Engineer: The target is the terminase small subunit from unclassified Caudoviricetes.

Target sequence: MSMRGADRIKQERIRQVDEEGYDDQHDIGHQMQLIEAASVYMTLAVAQINGVSEREIKRAGHPKDAGAWPWGRNQYKPKDLIRNLERSGALIAAAIDAILLEQKKAEAIDELVALPDEAGVEAEDGN

Starting nanobody, numbered sequentially along its chain: DVQLQASGGGSVQAGGSLRLSCVASQNLSLFFSLGWYRQVPGSQRERVALILGFLISYAGSVEGRFTISRDNAKNSIYLQMNNLKPEDSAVYYCRAELLNSYWGQGTQVTVSS

Co-folded model of the target and the binder:
Amino acid sequence: MSMRGADRIKQERIRQVDEEGYDDQHDIGHQMQLIEAASVYMTLAVAQINGVSEREIKRAGHPKDAGAWPWGRNQYKPKDLIRNLERSGALIAAAIDAILLEQKKAEAIDELVALPDEAGVEAEDGN
Amino acid sequence: DVQLQASGGGSVQAGGSLRLSCVASQNLSLFFSLGWYRQVPGSQRERVALILGFLISYAGSVEGRFTISRDNAKNSIYLQMNNLKPEDSAVYYCRAELLNSYWGQGTQVTVSS
Repeated sequence: MSMRGADRIKQERIRQVDEEGYDDQHDIGHQMQLIEAASVYMTLAVAQINGVSEREIKRAGHPKDAGAWPWGRNQYKPKDLIRNLERSGALIAAAIDAILLEQKKAEAIDELVALPDEAGVEAEDGN
Repeated sequence: DVQLQASGGGSVQAGGSLRLSCVASQNLSLFFSLGWYRQVPGSQRERVALILGFLISYAGSVEGRFTISRDNAKNSIYLQMNNLKPEDSAVYYCRAELLNSYWGQGTQVTVSS
């Protein structure tokens, strides 16, 4: 029995970080690109459910030539249906992480700006 | 429901060209799988061309000769058929699919030797 879908997506997300270096530091500020790449793999999955074979997909034109792929051509790796769904889900997970990290940084900045100006009670006031 | 109206069929000599059109009754989102299929009597319908977002796919027998396209402003999809062969003679159907599958009525293409 293979892993369940959630576990498959988690393992692909781990693989992307461990093997390709796509961690939070790489992904921050790039959530639109992550979503665009996820939509490419989702499109492949829809086509494959509708009977388009993996071979037909690999023979088709590259999504970068249609303005749909955000990265280098070699990063596009069309596979079978399940693998394409795993990649799509993992990219969405990465986009969620990037958005959450941006929100955390914005909250930290808001807290810093909201601090009172008198927060600077300095030990050096010995004058 | 989506209604599809196909047109542009006809008779041509081998080597000729035809352009099929299919107009949808409403705007179709980018998630629709749009395609052209053809059927010769006694056979199943076969996919000739498909467009789904960035993905464009052709049957091997028509690759390089046929071009599928879509015009979102006109709610239309097209099939440009060049260098037609007698083997391309069939009834052609457009299809739009998302949750449900919608078919246009057939348009006859006849290619004479």

Analyst: Every structure and outcome here reflects a computed view of the interface, not a laboratory measurement.

Engineer: Could you give me your best estimate of whether F54W in the binder strengthens, weakens or preserves binding?

Analyst: Preserves it, by this estimate. In CDR2, either ring rests against target V40, T43, L44, P63 and A68. This largely nonpolar patch seems to accept both aromatics, and the baseline keeps F54.

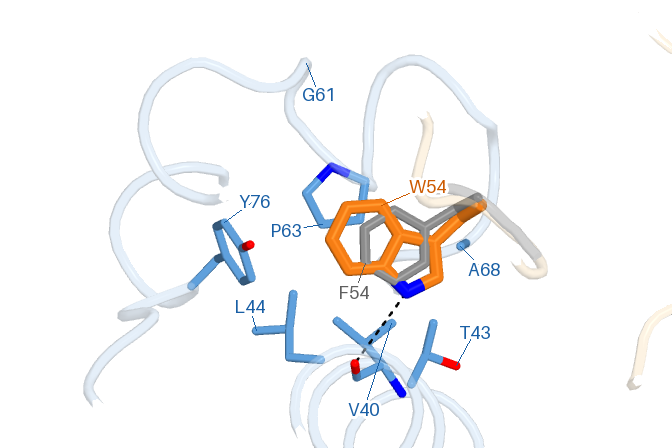
F54W, with the old side chain in gray, the new in orange, and target residues including V40, L44 and P63 in blue. These views use one predicted model apiece and draw its polar contacts as dashes; the text goes by what most predictions agree on, which may be fewer bonds.

Engineer: Rate F54H with S57R as a modification to binding.

Analyst: Very harmful, the prediction suggests. Binder F54 covered the nonpolar patch, while S57, also in CDR2, grazed target V52 and E56. The mutant cannot be placed reliably. Histidine may be too polar for the patch, but the bulky arginine could also contribute.

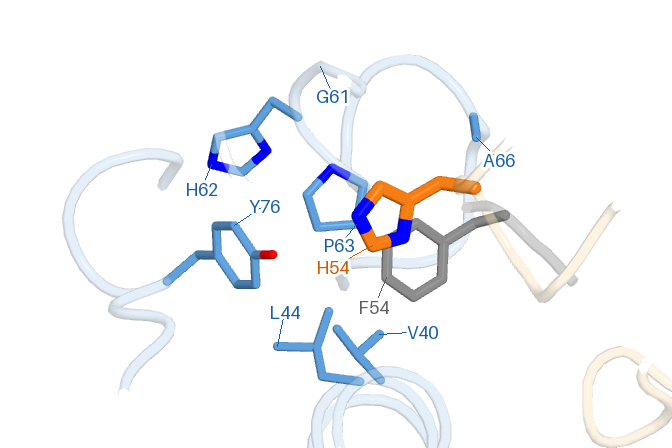
F54H near target V40, L44 and P63.

Engineer: Is the F54H, E97H mutant predicted to strengthen or weaken binding?

Analyst: Predicted to weaken it. Besides replacing the phenyl ring, it changes a CDR3 glutamate that lightly met target N50. No dependable pose emerges. Both mutants carrying H54 fare poorly, which casts suspicion on it, though neither isolates it.

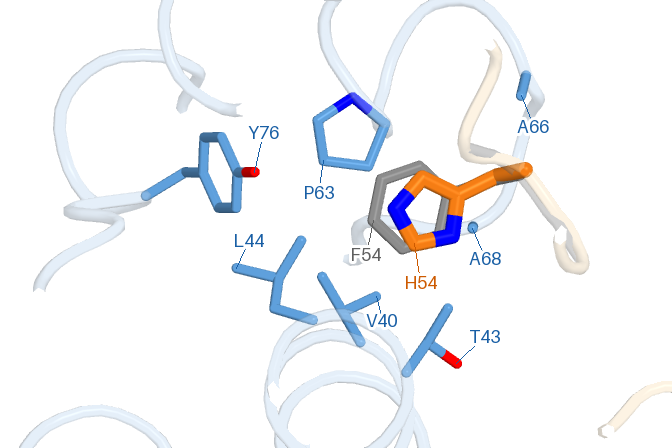
F54H beside target V40, T43, P63 and A68.

Engineer: What is your best estimate for L52W with E97Y?

Analyst: Weaker predicted binding. Binder L52, in CDR2, lay against target T43, V46 and A47 on a helix, and binder E97 brushed target N50. Tryptophan might crowd that helix, but the mutant's placement is uncertain and the tyrosine's effect cannot be separated.

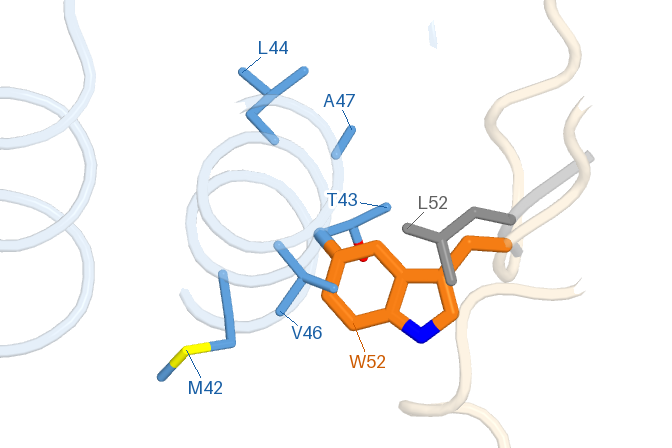
L52W against target T43, V46 and A47.

Engineer: How would you rate L52V with G53Y?

Analyst: Beneficial, as modelled, and this becomes the baseline. The binder's smaller V52 still meets target T43, V46 and A47, while Y53 reaches target T43 where glycine had no stable contact. Elsewhere, binder R47 gains a hydrogen bond to the backbone of target G51, and binder R95 and E97 gain hydrogen bonds to target N50, although binder F54 leaves target L44. The binder may be settling differently, with neither substitution separately credited.

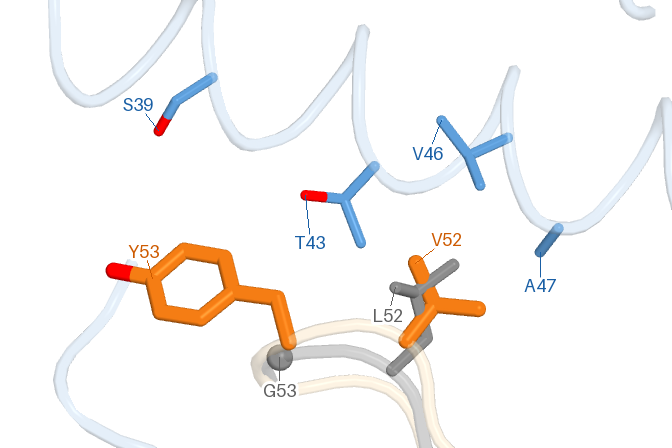
L52V and G53Y with target S39, T43, V46 and A47.

Engineer: Is Y53L with L55I predicted to strengthen or weaken binding?

Analyst: Predicted to weaken it greatly. In CDR2, Y53 leaned on target T43 and L55 on target L44, and the mutant has no trustworthy pose. Both replacements are hydrophobic, so shape may matter here as well as greasiness.

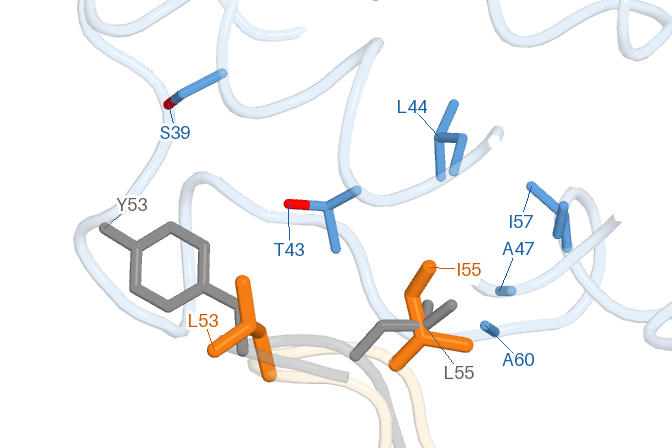
Y53L and L55I near target T43, L44 and A47.

Engineer: Could you estimate whether L55A with Y58I strengthens, weakens or preserves binding?

Analyst: Weakens it sharply, by this prediction. Alanine removes most of the side chain that met target L44, and isoleucine replaces a CDR2 ring skimming target E56 and R59. Lost packing is plausible, but the new contacts cannot be established.

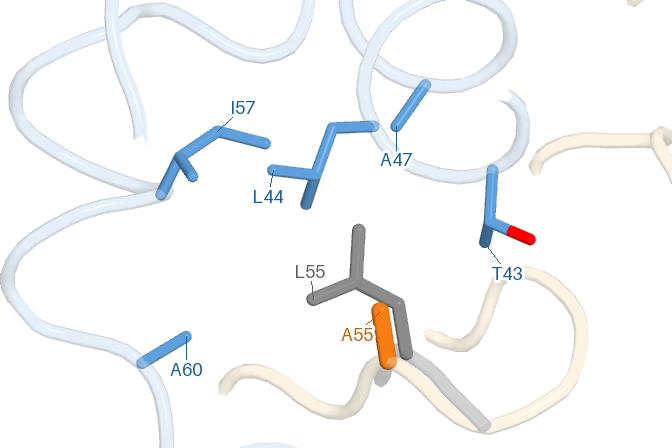
L55A beside target L44, A47 and A60.

Engineer: Rate Y53N together with F54W.

Analyst: Beneficial, according to the prediction, and both enter the baseline. Binder N53 stays against target T43 and adds a hydrogen bond, a natural pairing of amide and threonine. Binder W54 keeps the phenylalanine's partners and regains target L44. F54W alone was neutral earlier, so the gain may come from asparagine or from tryptophan in its altered surroundings.

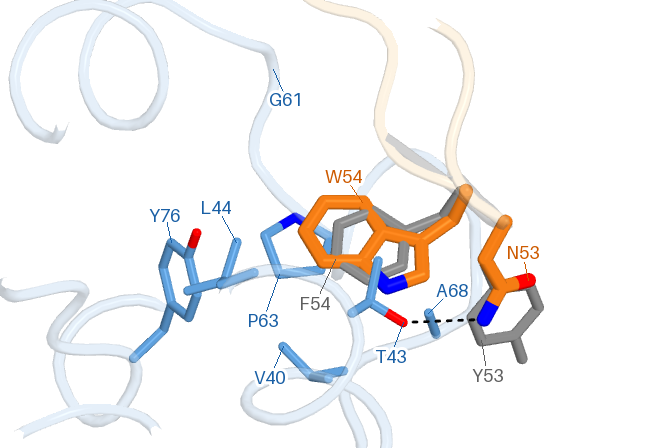
Y53N and F54W with target V40, T43, L44 and P63.

Engineer: Is the V52T, L55S mutant predicted to bind more strongly or more weakly?

Analyst: Much more weakly, as computed. Binder V52 sat against target T43, V46 and A47, while L55 lay loosely by target T43, L44, A47 and A60. No reliable arrangement is found. Burying new hydroxyls against this mostly nonpolar surface may cost favorable interactions with water.

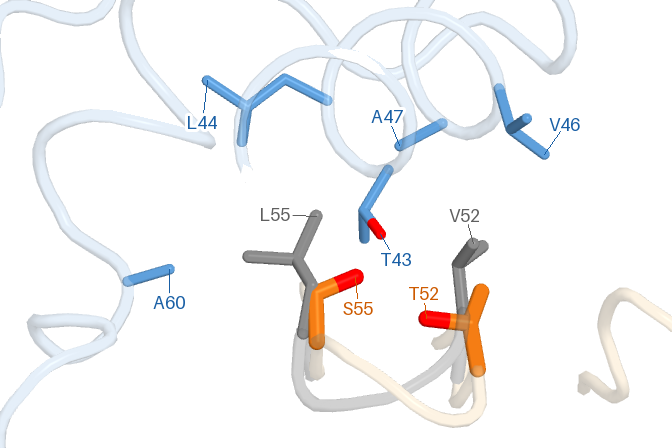
V52T and L55S, overlaid on the earlier design's pose, with target T43, L44, V46 and A47.

Engineer: What do you estimate W54R does to binding?

Analyst: Weakens it greatly, by this prediction. Tryptophan spanned target V40, T43, L44, P63 and A68, whereas the arginine mutant has no convincing placement. A flexible, charged side chain is probably a poor substitute for a broad ring on this patch.

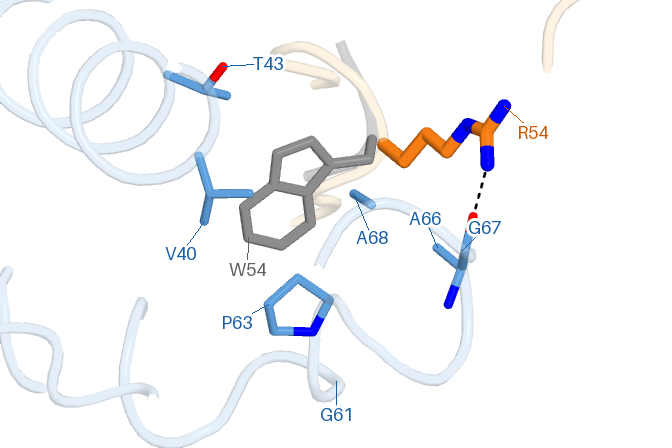
W54R among target V40, T43, P63 and A68.

Engineer: Rate W54I with S57W as a modification.

Analyst: Very harmful, as modelled. Binder I54 retains only target A68, while W57 extends from serine's faint contact with target V52 to cover target L44, A47, V52 and I57. Binder L55 gains target T43 and P63, and binder E63 forms a salt bridge with target R59, but binder N53 loses target T43 entirely. The new contacts apparently cannot replace those lost.

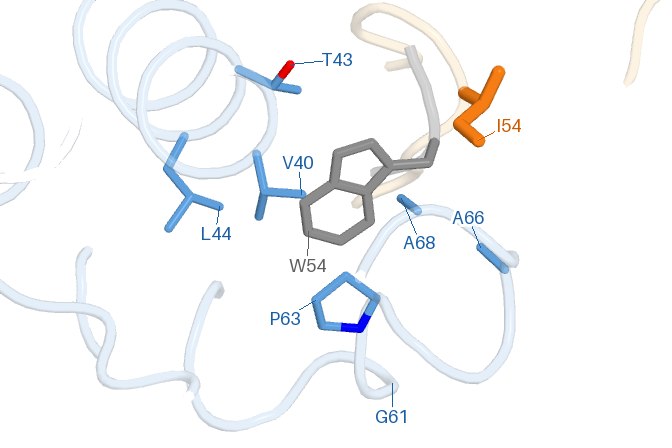
W54I near target V40, L44, P63 and A68.

Engineer: Is S33Q with Y58F predicted to strengthen or weaken binding?

Analyst: Predicted to weaken it. In CDR1, S33 scarcely reached target N50, whereas Q33 hydrogen-bonds to it and meets target V46. Binder F32 also gains target V46, while binder E97 loses its bond to target N50. Binder F58 skims target E56 and R59 as tyrosine did. These contacts don't clearly explain the decline.

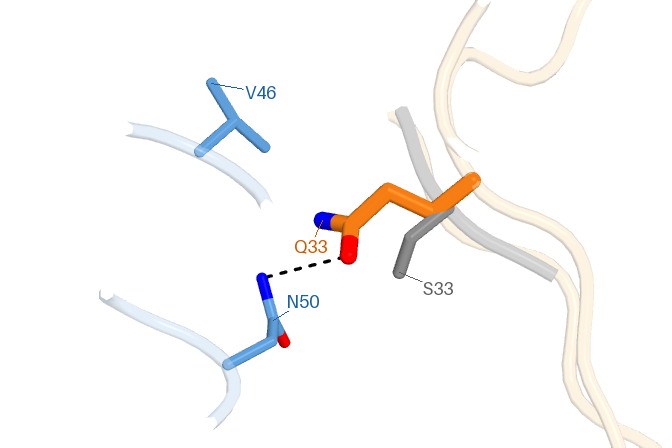
S33Q with target V46 and N50.

Engineer: Could you give me your best estimate for S33L?

Analyst: Stronger predicted binding, and it joins the baseline. Leucine rests against target N50, which serine only grazed. Again binder F32 gains target V46 and binder E97 loses its hydrogen bond, so those shifts cannot distinguish this mutant from the previous one. Leucine may fit better than glutamine, though Y58F clouds that comparison.

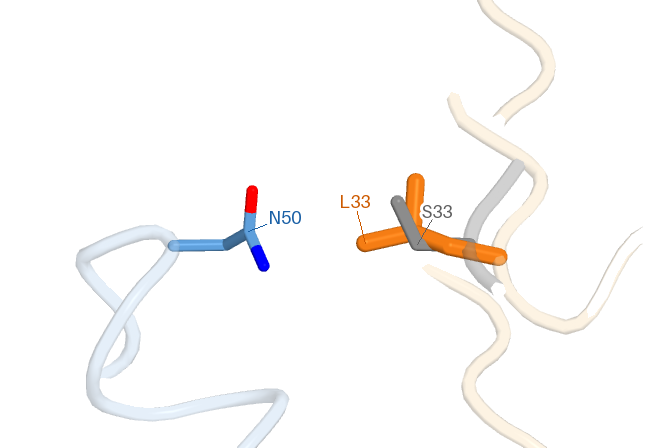
S33L beside target N50.

Engineer: How do you rate N53V with S57L?

Analyst: Harmful, the prediction suggests. Valine still touches target T43 but cannot supply asparagine's hydrogen bond. Leucine meets target V52, as serine does in this baseline. The missing bond is a plausible cause, although leucine's bulk may contribute.

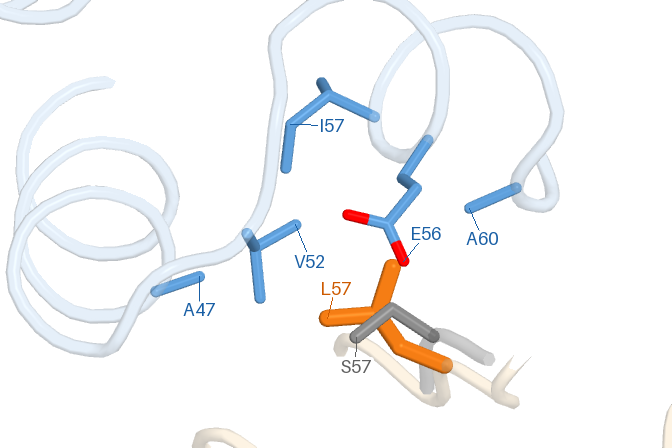
S57L near target A47, V52, E56 and I57.

Engineer: Is the W54V mutant predicted to strengthen or weaken binding?

Analyst: Predicted to weaken it severely. Valine contacts target A66 and A68, giving up target V40, T43, L44 and P63. It is hydrophobic, but seemingly too small to span the patch.

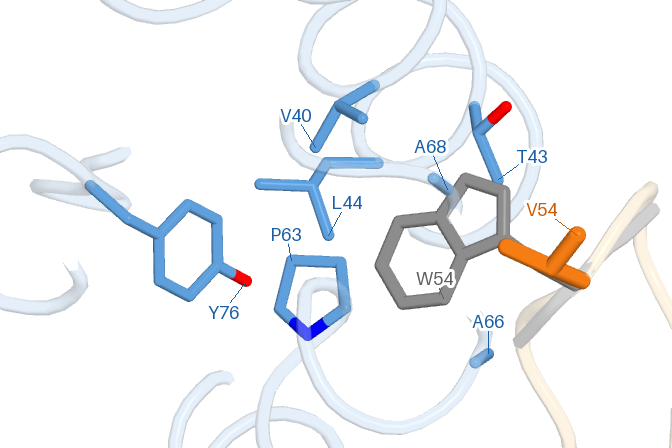
W54V with target V40, P63, A66 and A68.

Engineer: Would you estimate that S57A with L99F strengthens, weakens or preserves binding?

Analyst: Preserves it, by this prediction. Alanine maintains serine's contact with target V52, suggesting the hydroxyl is dispensable. At binder position 99, in CDR3, neither side chain consistently reaches the target. The baseline stays unchanged.

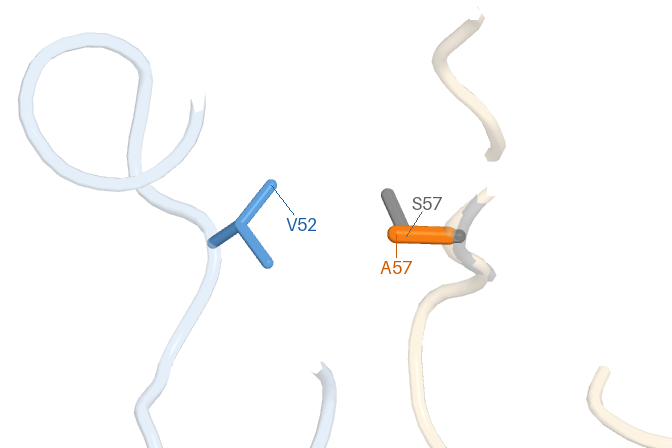
S57A next to target V52.

Engineer: Rate F32I combined with S57A.

Analyst: Neutral, as modelled, so neither is kept. Alanine again meets target V52, while isoleucine in CDR1 only brushes target V46, where phenylalanine sat more snugly. That looser contact appears to cost little.

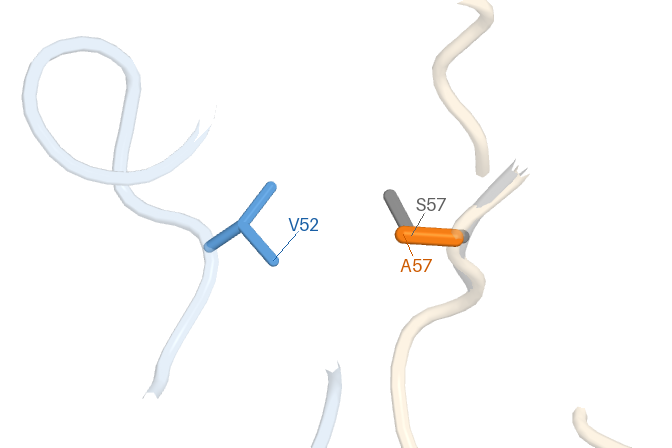
S57A alongside target V52.

Engineer: Is F32I alone predicted to strengthen or weaken binding?

Analyst: Neither; predicted binding stays about the same, and the baseline retains F32. Contact with target V46 thins as before, now without another substitution to compensate. The ring therefore seems a minor contributor.

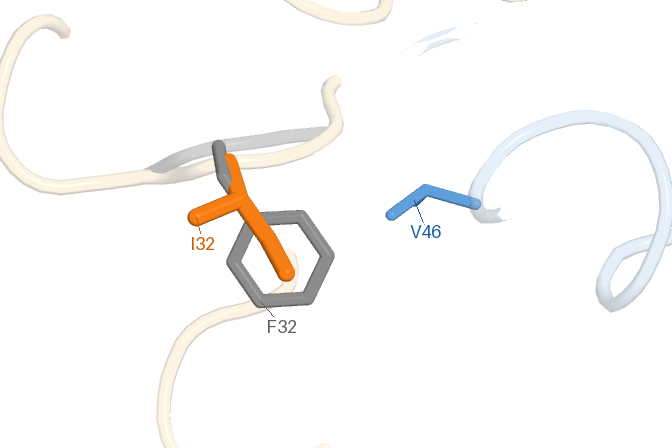
F32I beside target V46.

Engineer: What is your best estimate for S57G?

Analyst: Weaker predicted binding. Glycine loses the steady contact with target V52 that serine and alanine both make. Removing the side chain may leave a gap or make CDR2 too flexible.

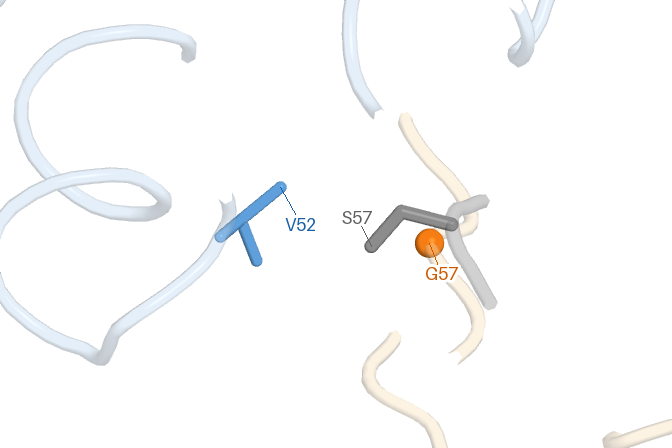
S57G with target V52.

Engineer: Which design comes out best overall?

Analyst: The one carrying S33L, L52V, G53N and F54W. It is predicted to bind far better than the starting nanobody, with moderate confidence in the modelled interface.

Its sequence: DVQLQASGGGSVQAGGSLRLSCVASQNLSLFFLLGWYRQVPGSQRERVALIVNWLISYAGSVEGRFTISRDNAKNSIYLQMNNLKPEDSAVYYCRAELLNSYWGQGTQVTVSS

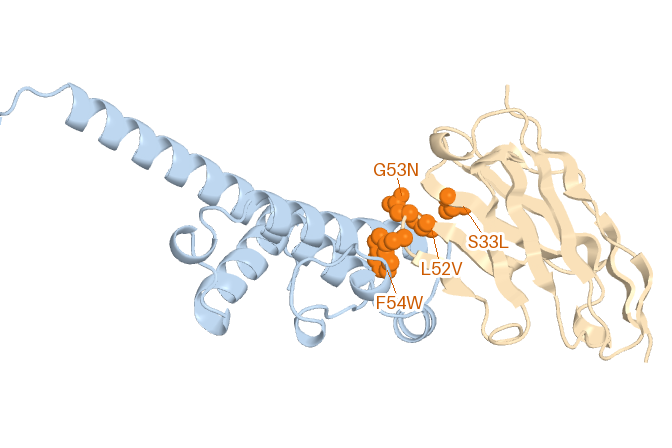
The whole final complex, with the target pale blue, the binder pale orange, and side chains that differ from the start as orange spheres.

Engineer: What does this target want from a binder?

Analyst: The predictions favor an interface centered on CDR2, with a large aromatic at binder position 54 covering target V40, T43, L44, P63 and A68. Tryptophan fills that role, and phenylalanine matches it in the starting design. Next to it, they favor a compact hydrophobic valine at 52 against target T43, V46 and A47, and asparagine at 53 hydrogen-bonding to target T43, though each arrives paired with another substitution.

Around that core, they favor leucine at binder position 33 against target N50, and a small serine or alanine at 57 against target V52. The best design also keeps framework R47, which touches target V52, hydrogen-bonds to the target G51 backbone and forms a salt bridge with target E56, and CDR3 R95, which hydrogen-bonds to target N50. Neither arginine is varied, so their importance is inferred from contacts. Binder positions 32 and 99 tolerate the substitutions tried.

The predictions argue most directly against arginine or valine at binder position 54 and glycine at 57. On evidence from paired substitutions only, they also discourage histidine or isoleucine at 54, tryptophan or threonine at 52, leucine or valine at 53, bulky residues at 57, and replacing binder L55, Y58 or E97.